# Fitting a minibinder to a hydrophobic patch with an acidic rim

A patch of leucine and phenylalanine bordered by carboxylates poses two chemical problems at once. A binder has to cover the hydrophobic side chains while leaving the nearby charges with water or a polar partner. Here that patch lies on a mostly helical surface of a CUE domain-containing protein from an unclassified Haloarcula.

Target sequence: MGGCDQYSDDEEARSGWTSDEQEIAKLVEEFISADEIPPEIAAEVEKLHDSGHPHQALELLLRSLD

Starting minibinder, 81 residues long: SAEARARRRLYILSLMLRLIRATKKYIKKHPEHAESLERLVRKTARRIVRQAKRLLKKVKGMPELAKEVRELRREARKAMN

The two are predicted to dock like this:
Amino acid sequence: MGGCDQYSDDEEARSGWTSDEQEIAKLVEEFISADEIPPEIAAEVEKLHDSGHPHQALELLLRSLD
Amino acid sequence: SAEARARRRLYILSLMLRLIRATKKYIKKHPEHAESLERLVRKTARRIVRQAKRLLKKVKGMPELAKEVRELRREARKAMN
Repeated sequence: MGGCDQYSDDEEARSGWTSDEQEIAKLVEEFISADEIPPEIAAEVEKLHDSGHPHQALELLLRSLD
Repeated sequence: SAEARARRRLYILSLMLRLIRATKKYIKKHPEHAESLERLVRKTARRIVRQAKRLLKKVKGMPELAKEVRELRREARKAMN
């Protein structure tokens, strides 16, 4: 019984991201689809975002567009 | 086609503008990270303005597209400040 399985709402802080944070995740997908950011950079941006480091994700994404 | 290439460039610039707008909203909620993010936002906004200026020259014969490019440039200039 330990742990009550996976916590479906343990992502609520991340999945409950504000509309602007959800917009950033959508933008990452659109930049990947447009082939404007390297896939290894996109993966790191998403990892940072998913780990609760959105400021680092934004910095990396903005720098990659230069 | 020239129109298709121009519309793709406009789309990319619009994504960049959406990104800096979202970043500015994030900065308001998280001022502890504002300095580095604001610098990157201003840099990206300047790039949008430069690229929109170049794109505008390429679309002079396409009035609806030129209008969209001018609007995007105007919005990017607002984001610089």

The target's Leu27, Phe31, Leu58, Leu61, Leu62 and Leu65 form the patch, and the rim includes Asp20, Glu23, Glu30, Glu36, Glu59 and Asp66. The binder meets them with its first two helices. Each step mutates the incumbent, the best design so far, and is compared with it. All structures and outcomes here are computed, not measured, so read every effect on binding as a prediction.

## Step 1: Met16 to Arg, His33 to Lys, Leu40 to Ile

With Met16 to Arg, His33 to Lys and Leu40 to Ile, predicted affinity increases. Arg16 still rests on target Phe31 and adds a salt bridge to target Glu36. Position 33 leaves target His55 to pair with Glu59, while position 40 shifts from target Glu59 toward Asp66, keeping Leu62 and Arg63. Better charge matching is a plausible cause, though no mutation is isolated. All three carry forward.

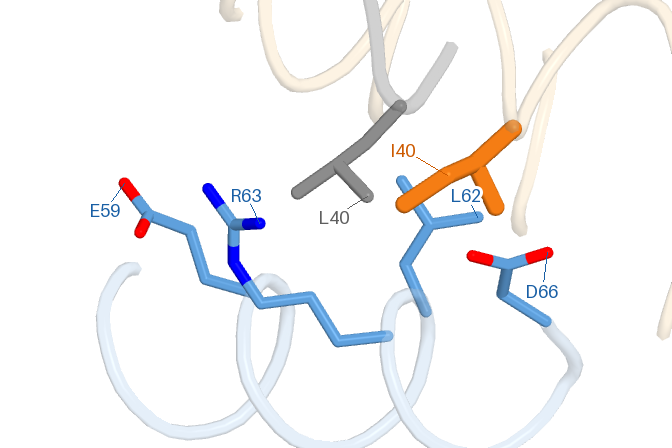
Leu40 to Ile, with the old side chain gray, the new one orange, and target Glu59, Leu62, Arg63 and Asp66 blue. These views use one predicted model apiece and draw its polar contacts as dashes; a bond that most other predictions lack is treated as absent in the text.

## Step 2: Tyr11 to Phe

Tyr11 to Phe is predicted to be neutral. Removing the hydroxyl removes a hydrogen bond to target Glu30, and the ring settles against target Ala34. That bond may be worth little because water competes for it, or the new packing may compensate. The incumbent keeps Tyr11.

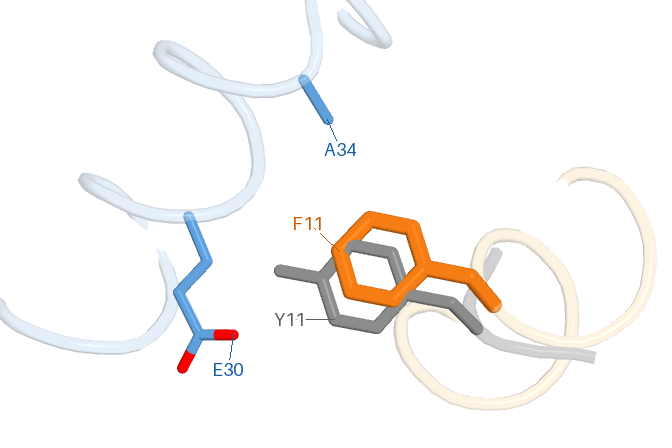
Tyr11 to Phe beside target Glu30 and Ala34.

## Step 3: Tyr26 to Lys, Ser36 to Gln, Arg39 to His

Combining Tyr26 to Lys, Ser36 to Gln and Arg39 to His scores far below the incumbent. Lys26 forms a salt bridge with target Glu59 but lacks the ring's contact with target Leu58. Gln36 preserves a hydrogen bond to target Arg63, while His39 gives up the bridge to target Asp66. Both the lost packing and the lost ion pair could contribute.

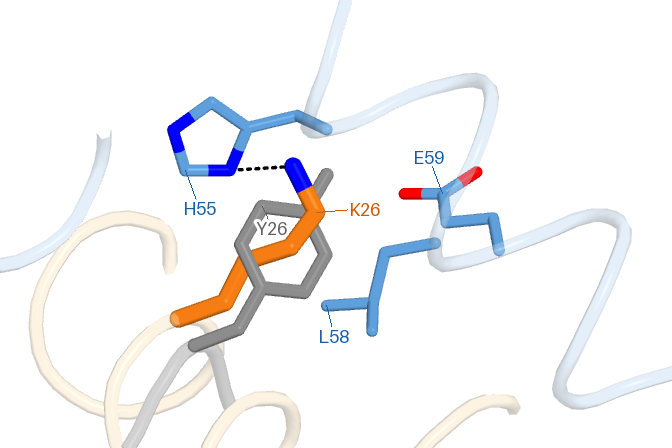
Tyr26 to Lys with target His55, Leu58 and Glu59.

## Step 4: Arg16 to Met, Ile40 to Leu, Thr44 to Val

Predicted affinity decreases with Arg16 to Met, Ile40 to Leu and Thr44 to Val. The first two restore starting residues, removing the salt bridge to target Glu36 and the packing against target Asp66. Val44, like the threonine, only grazes the target. Binder Leu19 also loses touch with target Leu58 and Leu65. This suggests the reversions are costly, but Val44 confounds the comparison.

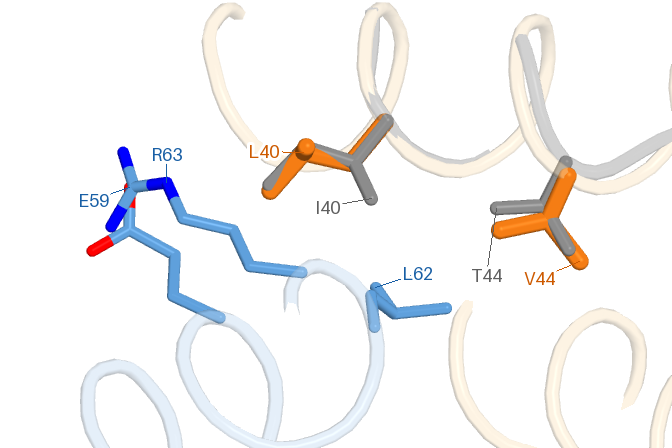
Ile40 to Leu and Thr44 to Val near target Glu59, Leu62 and Arg63, with the old binder overlaid on the new pose.

## Step 5: Arg18 to Phe, Leu19 to Tyr, Tyr26 to Leu

Arg18 to Phe, Leu19 to Tyr and Tyr26 to Leu together come out far behind in the prediction. The variant cannot be placed reliably on the target, so only the old contacts offer clues. Arg18 pairs with target Glu30, which phenylalanine cannot do, and Leu19 sits amid the hydrophobic patch, where a tyrosine hydroxyl would probably lack a partner.

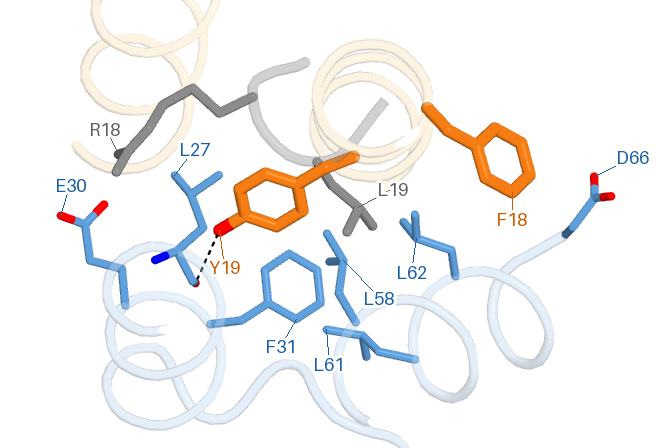
Leu19 to Tyr and Arg18 to Phe among target residues including Leu27, Glu30, Phe31 and Leu62.

## Step 6: Leu15 to Ile, Leu19 to Phe, Lys43 to Arg

The set of Leu15 to Ile, Leu19 to Phe and Lys43 to Arg is predicted to be strongly deleterious. No trustworthy pose emerges. In the incumbent, both leucines touch target Phe31, and Lys43 pairs with target Asp66. The mutations preserve hydrophobicity and charge, so shape is the likelier problem.

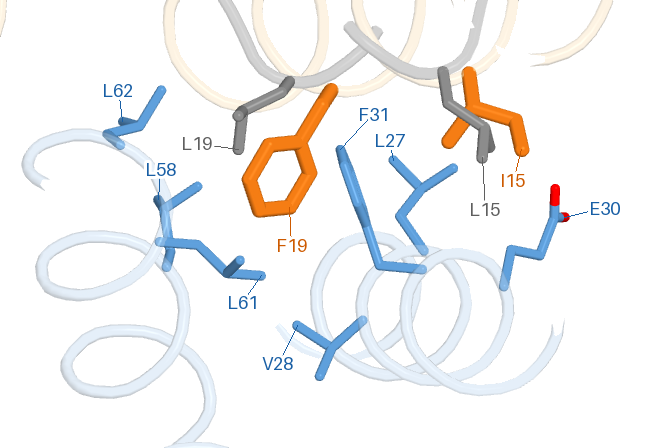
Leu19 to Phe and Leu15 to Ile facing target residues including Leu27, Phe31, Leu58 and Leu61.

## Step 7: Ile12 to His

Ile12 to His is inferior by the score. Histidine keeps the contact with target Glu36 and adds a hydrogen bond to it. However, binder Arg8 loses both its salt bridge to that glutamate and its hydrogen bond to the backbone of target Ala34. The new bond may displace more useful ones.

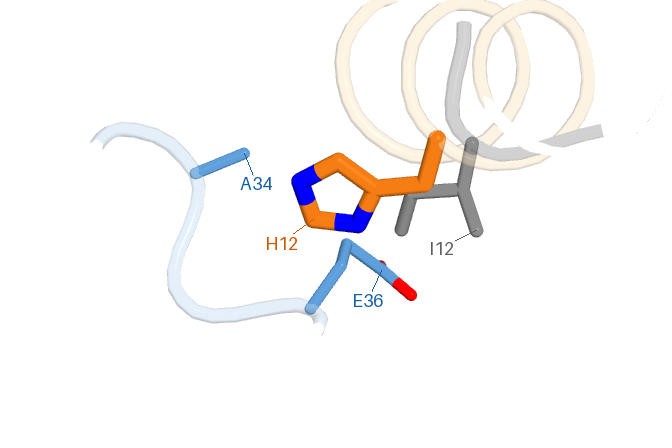
Ile12 to His next to target Ala34 and Glu36.

## Step 8: Thr44 to Trp

Changing Thr44 to Trp decreases predicted affinity. Threonine only brushes target Leu65, whereas tryptophan lies against target Leu62 and Leu65 and hydrogen-bonds to the Leu62 backbone. Meanwhile binder Leu19, Ser36 and Leu37 lose contacts with target Leu65, Arg63 and Leu62, respectively. The large indole seems to fit at its neighbors' expense.

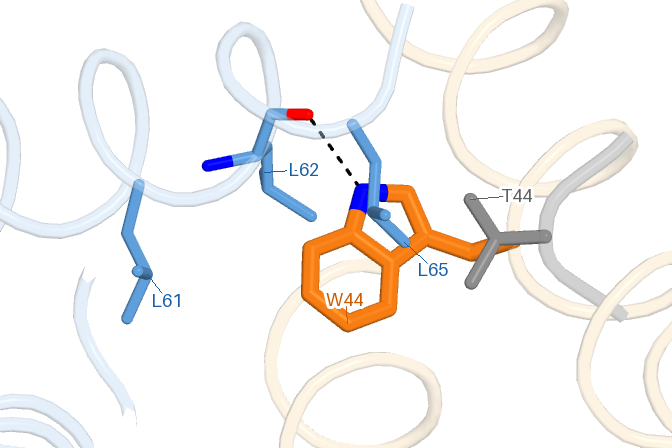
Thr44 to Trp with target Leu61, Leu62 and Leu65.

## Step 9: Arg18 to Tyr, Arg39 to Asn, Lys43 to Ile

A variant carrying Arg18 to Tyr, Arg39 to Asn and Lys43 to Ile scores far below the incumbent. Its placement is too uncertain to read contacts from. The old side chains all form salt bridges, Arg18 with target Glu30 and the others with target Asp66, so removing this much positive charge probably suits the acidic rim poorly.

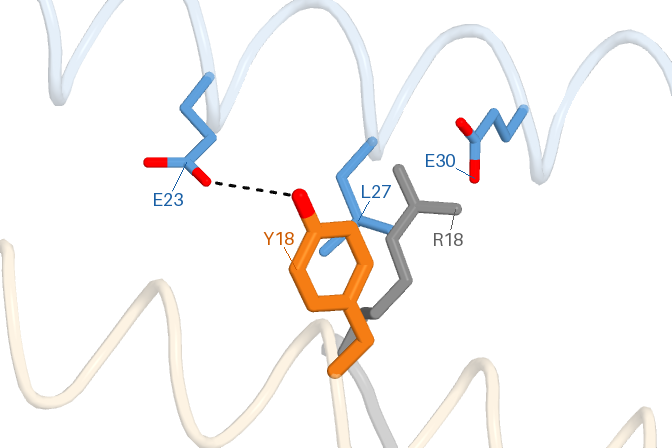
Arg18 to Tyr near target Glu23, Leu27 and Glu30.

## Step 10: Leu15 to Tyr, Arg18 to Asn, Tyr26 to His

Predicted affinity decreases sharply with Leu15 to Tyr, Arg18 to Asn and Tyr26 to His. The modeled complex is unreliable, leaving the cause open. In the incumbent, Leu15 and Arg18 together cover target Leu27, Glu30 and Phe31, while Tyr26 covers target His55, Leu58 and Glu59, so both sides of the site may be disturbed.

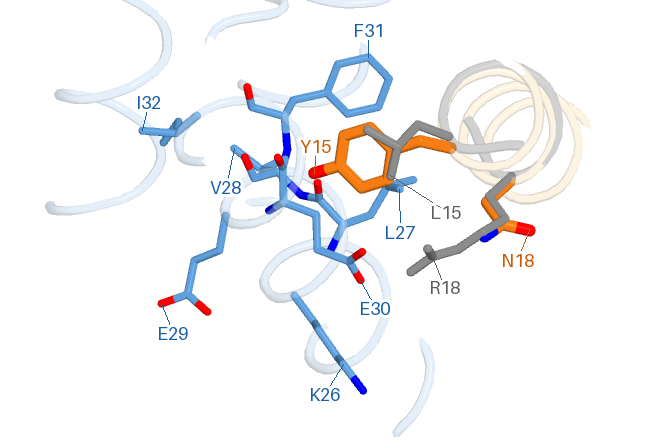
Leu15 to Tyr and Arg18 to Asn, overlaid on the incumbent's pose beside target Lys26 through Ile32.

## Step 11: Arg18 to Tyr, Lys33 to Arg, Ser36 to Glu

Together, Arg18 to Tyr, Lys33 to Arg and Ser36 to Glu are predicted to be deleterious. Tyr18 stays on target Leu27 but forfeits the salt bridge to target Glu30. Arg33 still pairs with target Glu59, yet approaches the like charge of target Arg63. Binder Glu36 forms a bridge to that arginine, apparently without offsetting the other changes.

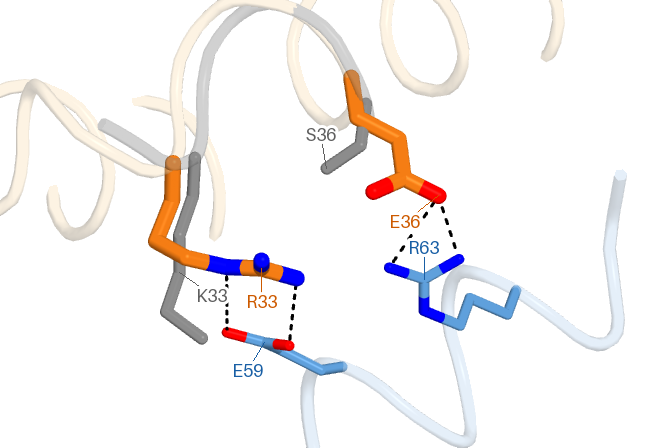
Lys33 to Arg and Ser36 to Glu opposite target Glu59 and Arg63.

## Step 12: Leu19 to Phe, Lys25 to Glu, Leu37 to Val

With Leu19 to Phe, Lys25 to Glu and Leu37 to Val, the design comes out far behind in the prediction. Phe19 remains on the patch but loses target Leu27. Reversing the charge at position 25 breaks salt bridges to target Asp20 and Glu23, and the shorter Val37 scarcely reaches target Leu62. Any of these could matter. The step 1 design remains the incumbent.

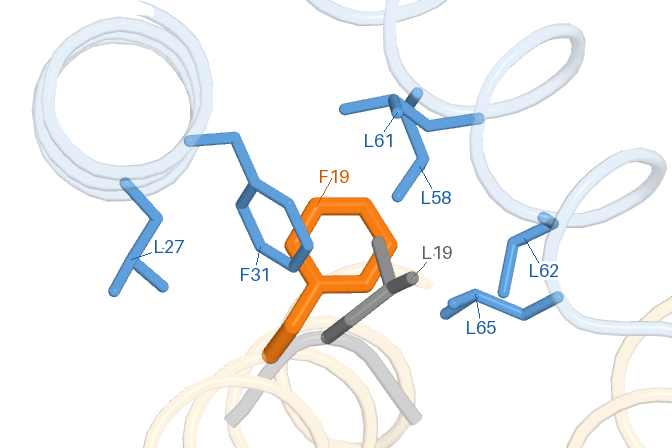
Leu19 to Phe amid target Leu27, Phe31, Leu58, Leu61, Leu62 and Leu65.

## Step 13: Thr44 to Ile

Thr44 to Ile is predicted to be beneficial. A glancing contact becomes packing against target Leu62 and Leu65. Binder Val41 also reaches target Leu62, as binder Leu37 shifts from there to target Glu59. Isoleucine plausibly offers more hydrophobic reach than threonine or valine without the bulk of tryptophan. This design becomes the incumbent.

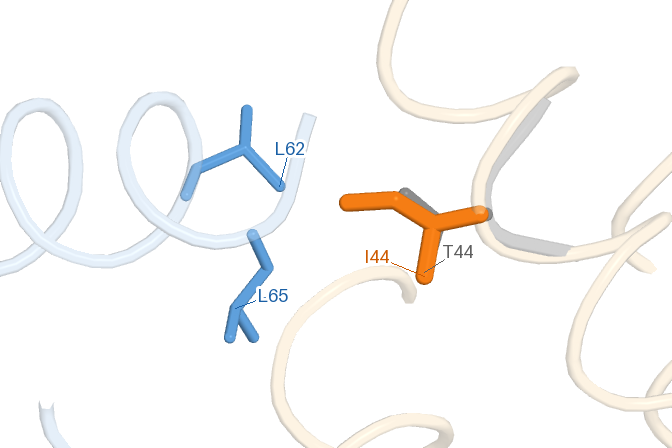
Thr44 to Ile beside target Leu62 and Leu65.

## Step 14: Tyr11 to Phe, Val41 to Ile, Arg47 to Gln

The combination of Tyr11 to Phe, Val41 to Ile and Arg47 to Gln scores below the incumbent. Position 11 loses its hydrogen bond to target Glu30, position 47 loses one to the backbone of target Leu65, and Ile41 only skims target Leu62. Binder Arg16 also drops its salt bridge. Since Phe11 alone is neutral in step 2, suspicion falls on the other two mutations.

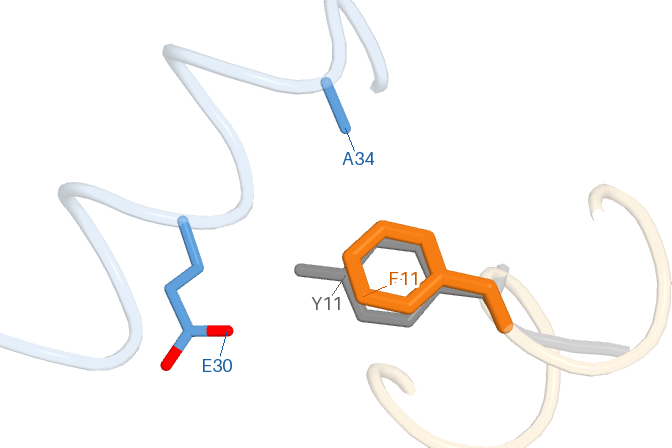
Tyr11 to Phe with target Glu30 and Ala34.

## Step 15: Ser36 to Glu

Ser36 to Glu leaves predicted affinity about unchanged. A salt bridge to target Arg63 replaces a hydrogen bond, while binder Ile40 loses contact with that arginine. The ion pair may only just repay the cost of bringing another carboxylate to an acidic surface. The mutation is not kept.

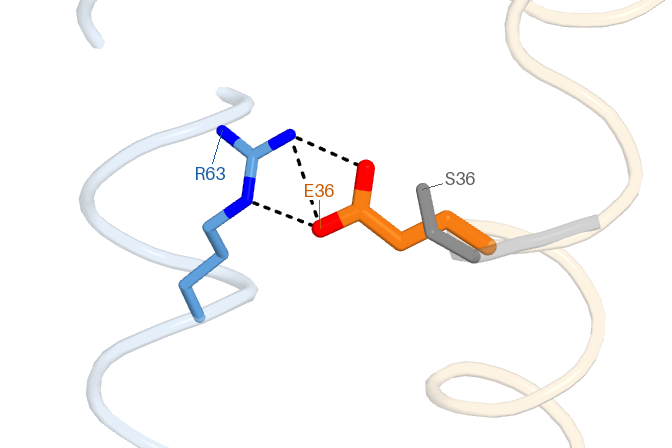
Ser36 to Glu facing target Arg63.

## Step 16: Leu19 to Phe

On its own, Leu19 to Phe is far inferior by the score. The ring touches everything the leucine does, plus target Leu65, so the contacts do not explain the result. A rigid, flat ring may simply fit this spot badly. The same mutation could account for much of the decline in steps 6 and 12.

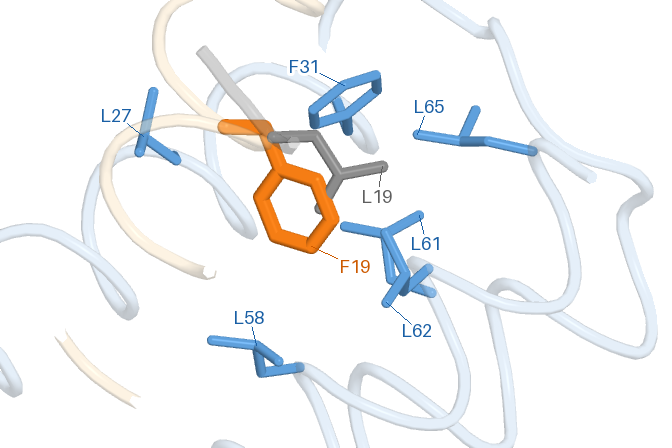
Leu19 to Phe against target Leu27, Phe31, Leu58, Leu61, Leu62 and Leu65.

## Step 17: Ala22 to Val, Ser36 to Glu, Arg42 to Lys

Ala22 to Val, Ser36 to Glu and Arg42 to Lys come out ahead in the prediction. Where alanine hardly reaches the surface, Val22 nestles against target Glu23, Ile24 and Leu27. Binder Glu36 pairs with target Arg63, and position 42 has no stable target contact before or after. Valine is the likeliest contributor, given the neutral step 15, but it is never tested alone. All three are kept.

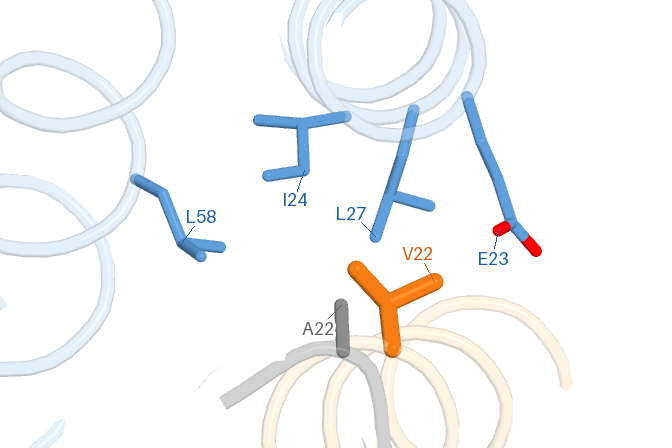
Ala22 to Val with target Glu23, Ile24, Leu27 and Leu58.

## The final design

The step 17 design is the best overall, scoring far above the start with a confidently predicted interface. It carries Met16 to Arg, Ala22 to Val, His33 to Lys, Ser36 to Glu, Leu40 to Ile, Arg42 to Lys and Thr44 to Ile.

Final sequence: SAEARARRRLYILSLRLRLIRVTKKYIKKHPEKAEELERIVKKIARRIVRQAKRLLKKVKGMPELAKEVRELRREARKAMN

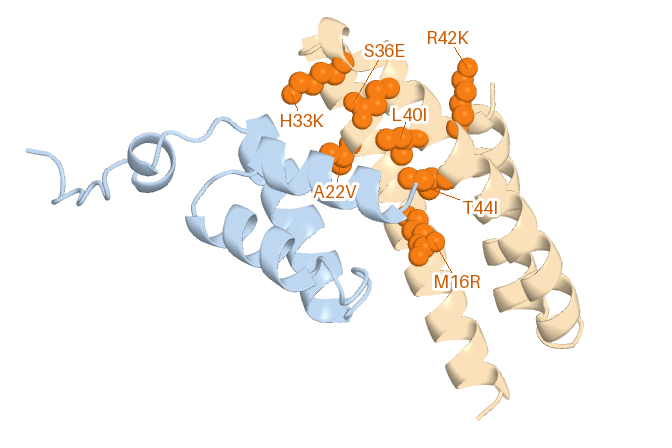
The final complex, with the target pale blue, the binder pale orange and the side chains that differ from the start as orange spheres.

## What this target wants

At the center, the predictions favor moderately sized aliphatic side chains. Binder Leu19, against target Leu27, Phe31, Leu61 and Leu62, is the clearest case: every variant with an aromatic ring there falls far behind. Binder Leu15, Val22, Tyr26 and Ile40 extend the packing, although none is tested alone. Isoleucine is preferred to histidine at position 12, and to threonine or tryptophan at 44, even though Ile44 is not among the final model's main contacts.

Around the rim, the predictions favor positive charge. Binder Arg16, Arg18, Lys25, Lys29 and Lys33 pair with target Glu36, Glu30, Glu23, Asp20 and Glu59, respectively, while binder Arg39 and Lys43 share target Asp66. Every variant that removes one of these charges scores lower, always with other mutations present. There is more freedom at position 11, where Tyr and Phe score alike, and at 36, where Ser and Glu do.

The designs favored by the predictions thus avoid aromatic bulk at 19 and 44, and avoid neutral or acidic replacements for the basic residues on the rim. They fill small gaps with modest hydrophobic side chains and keep the target's carboxylates paired.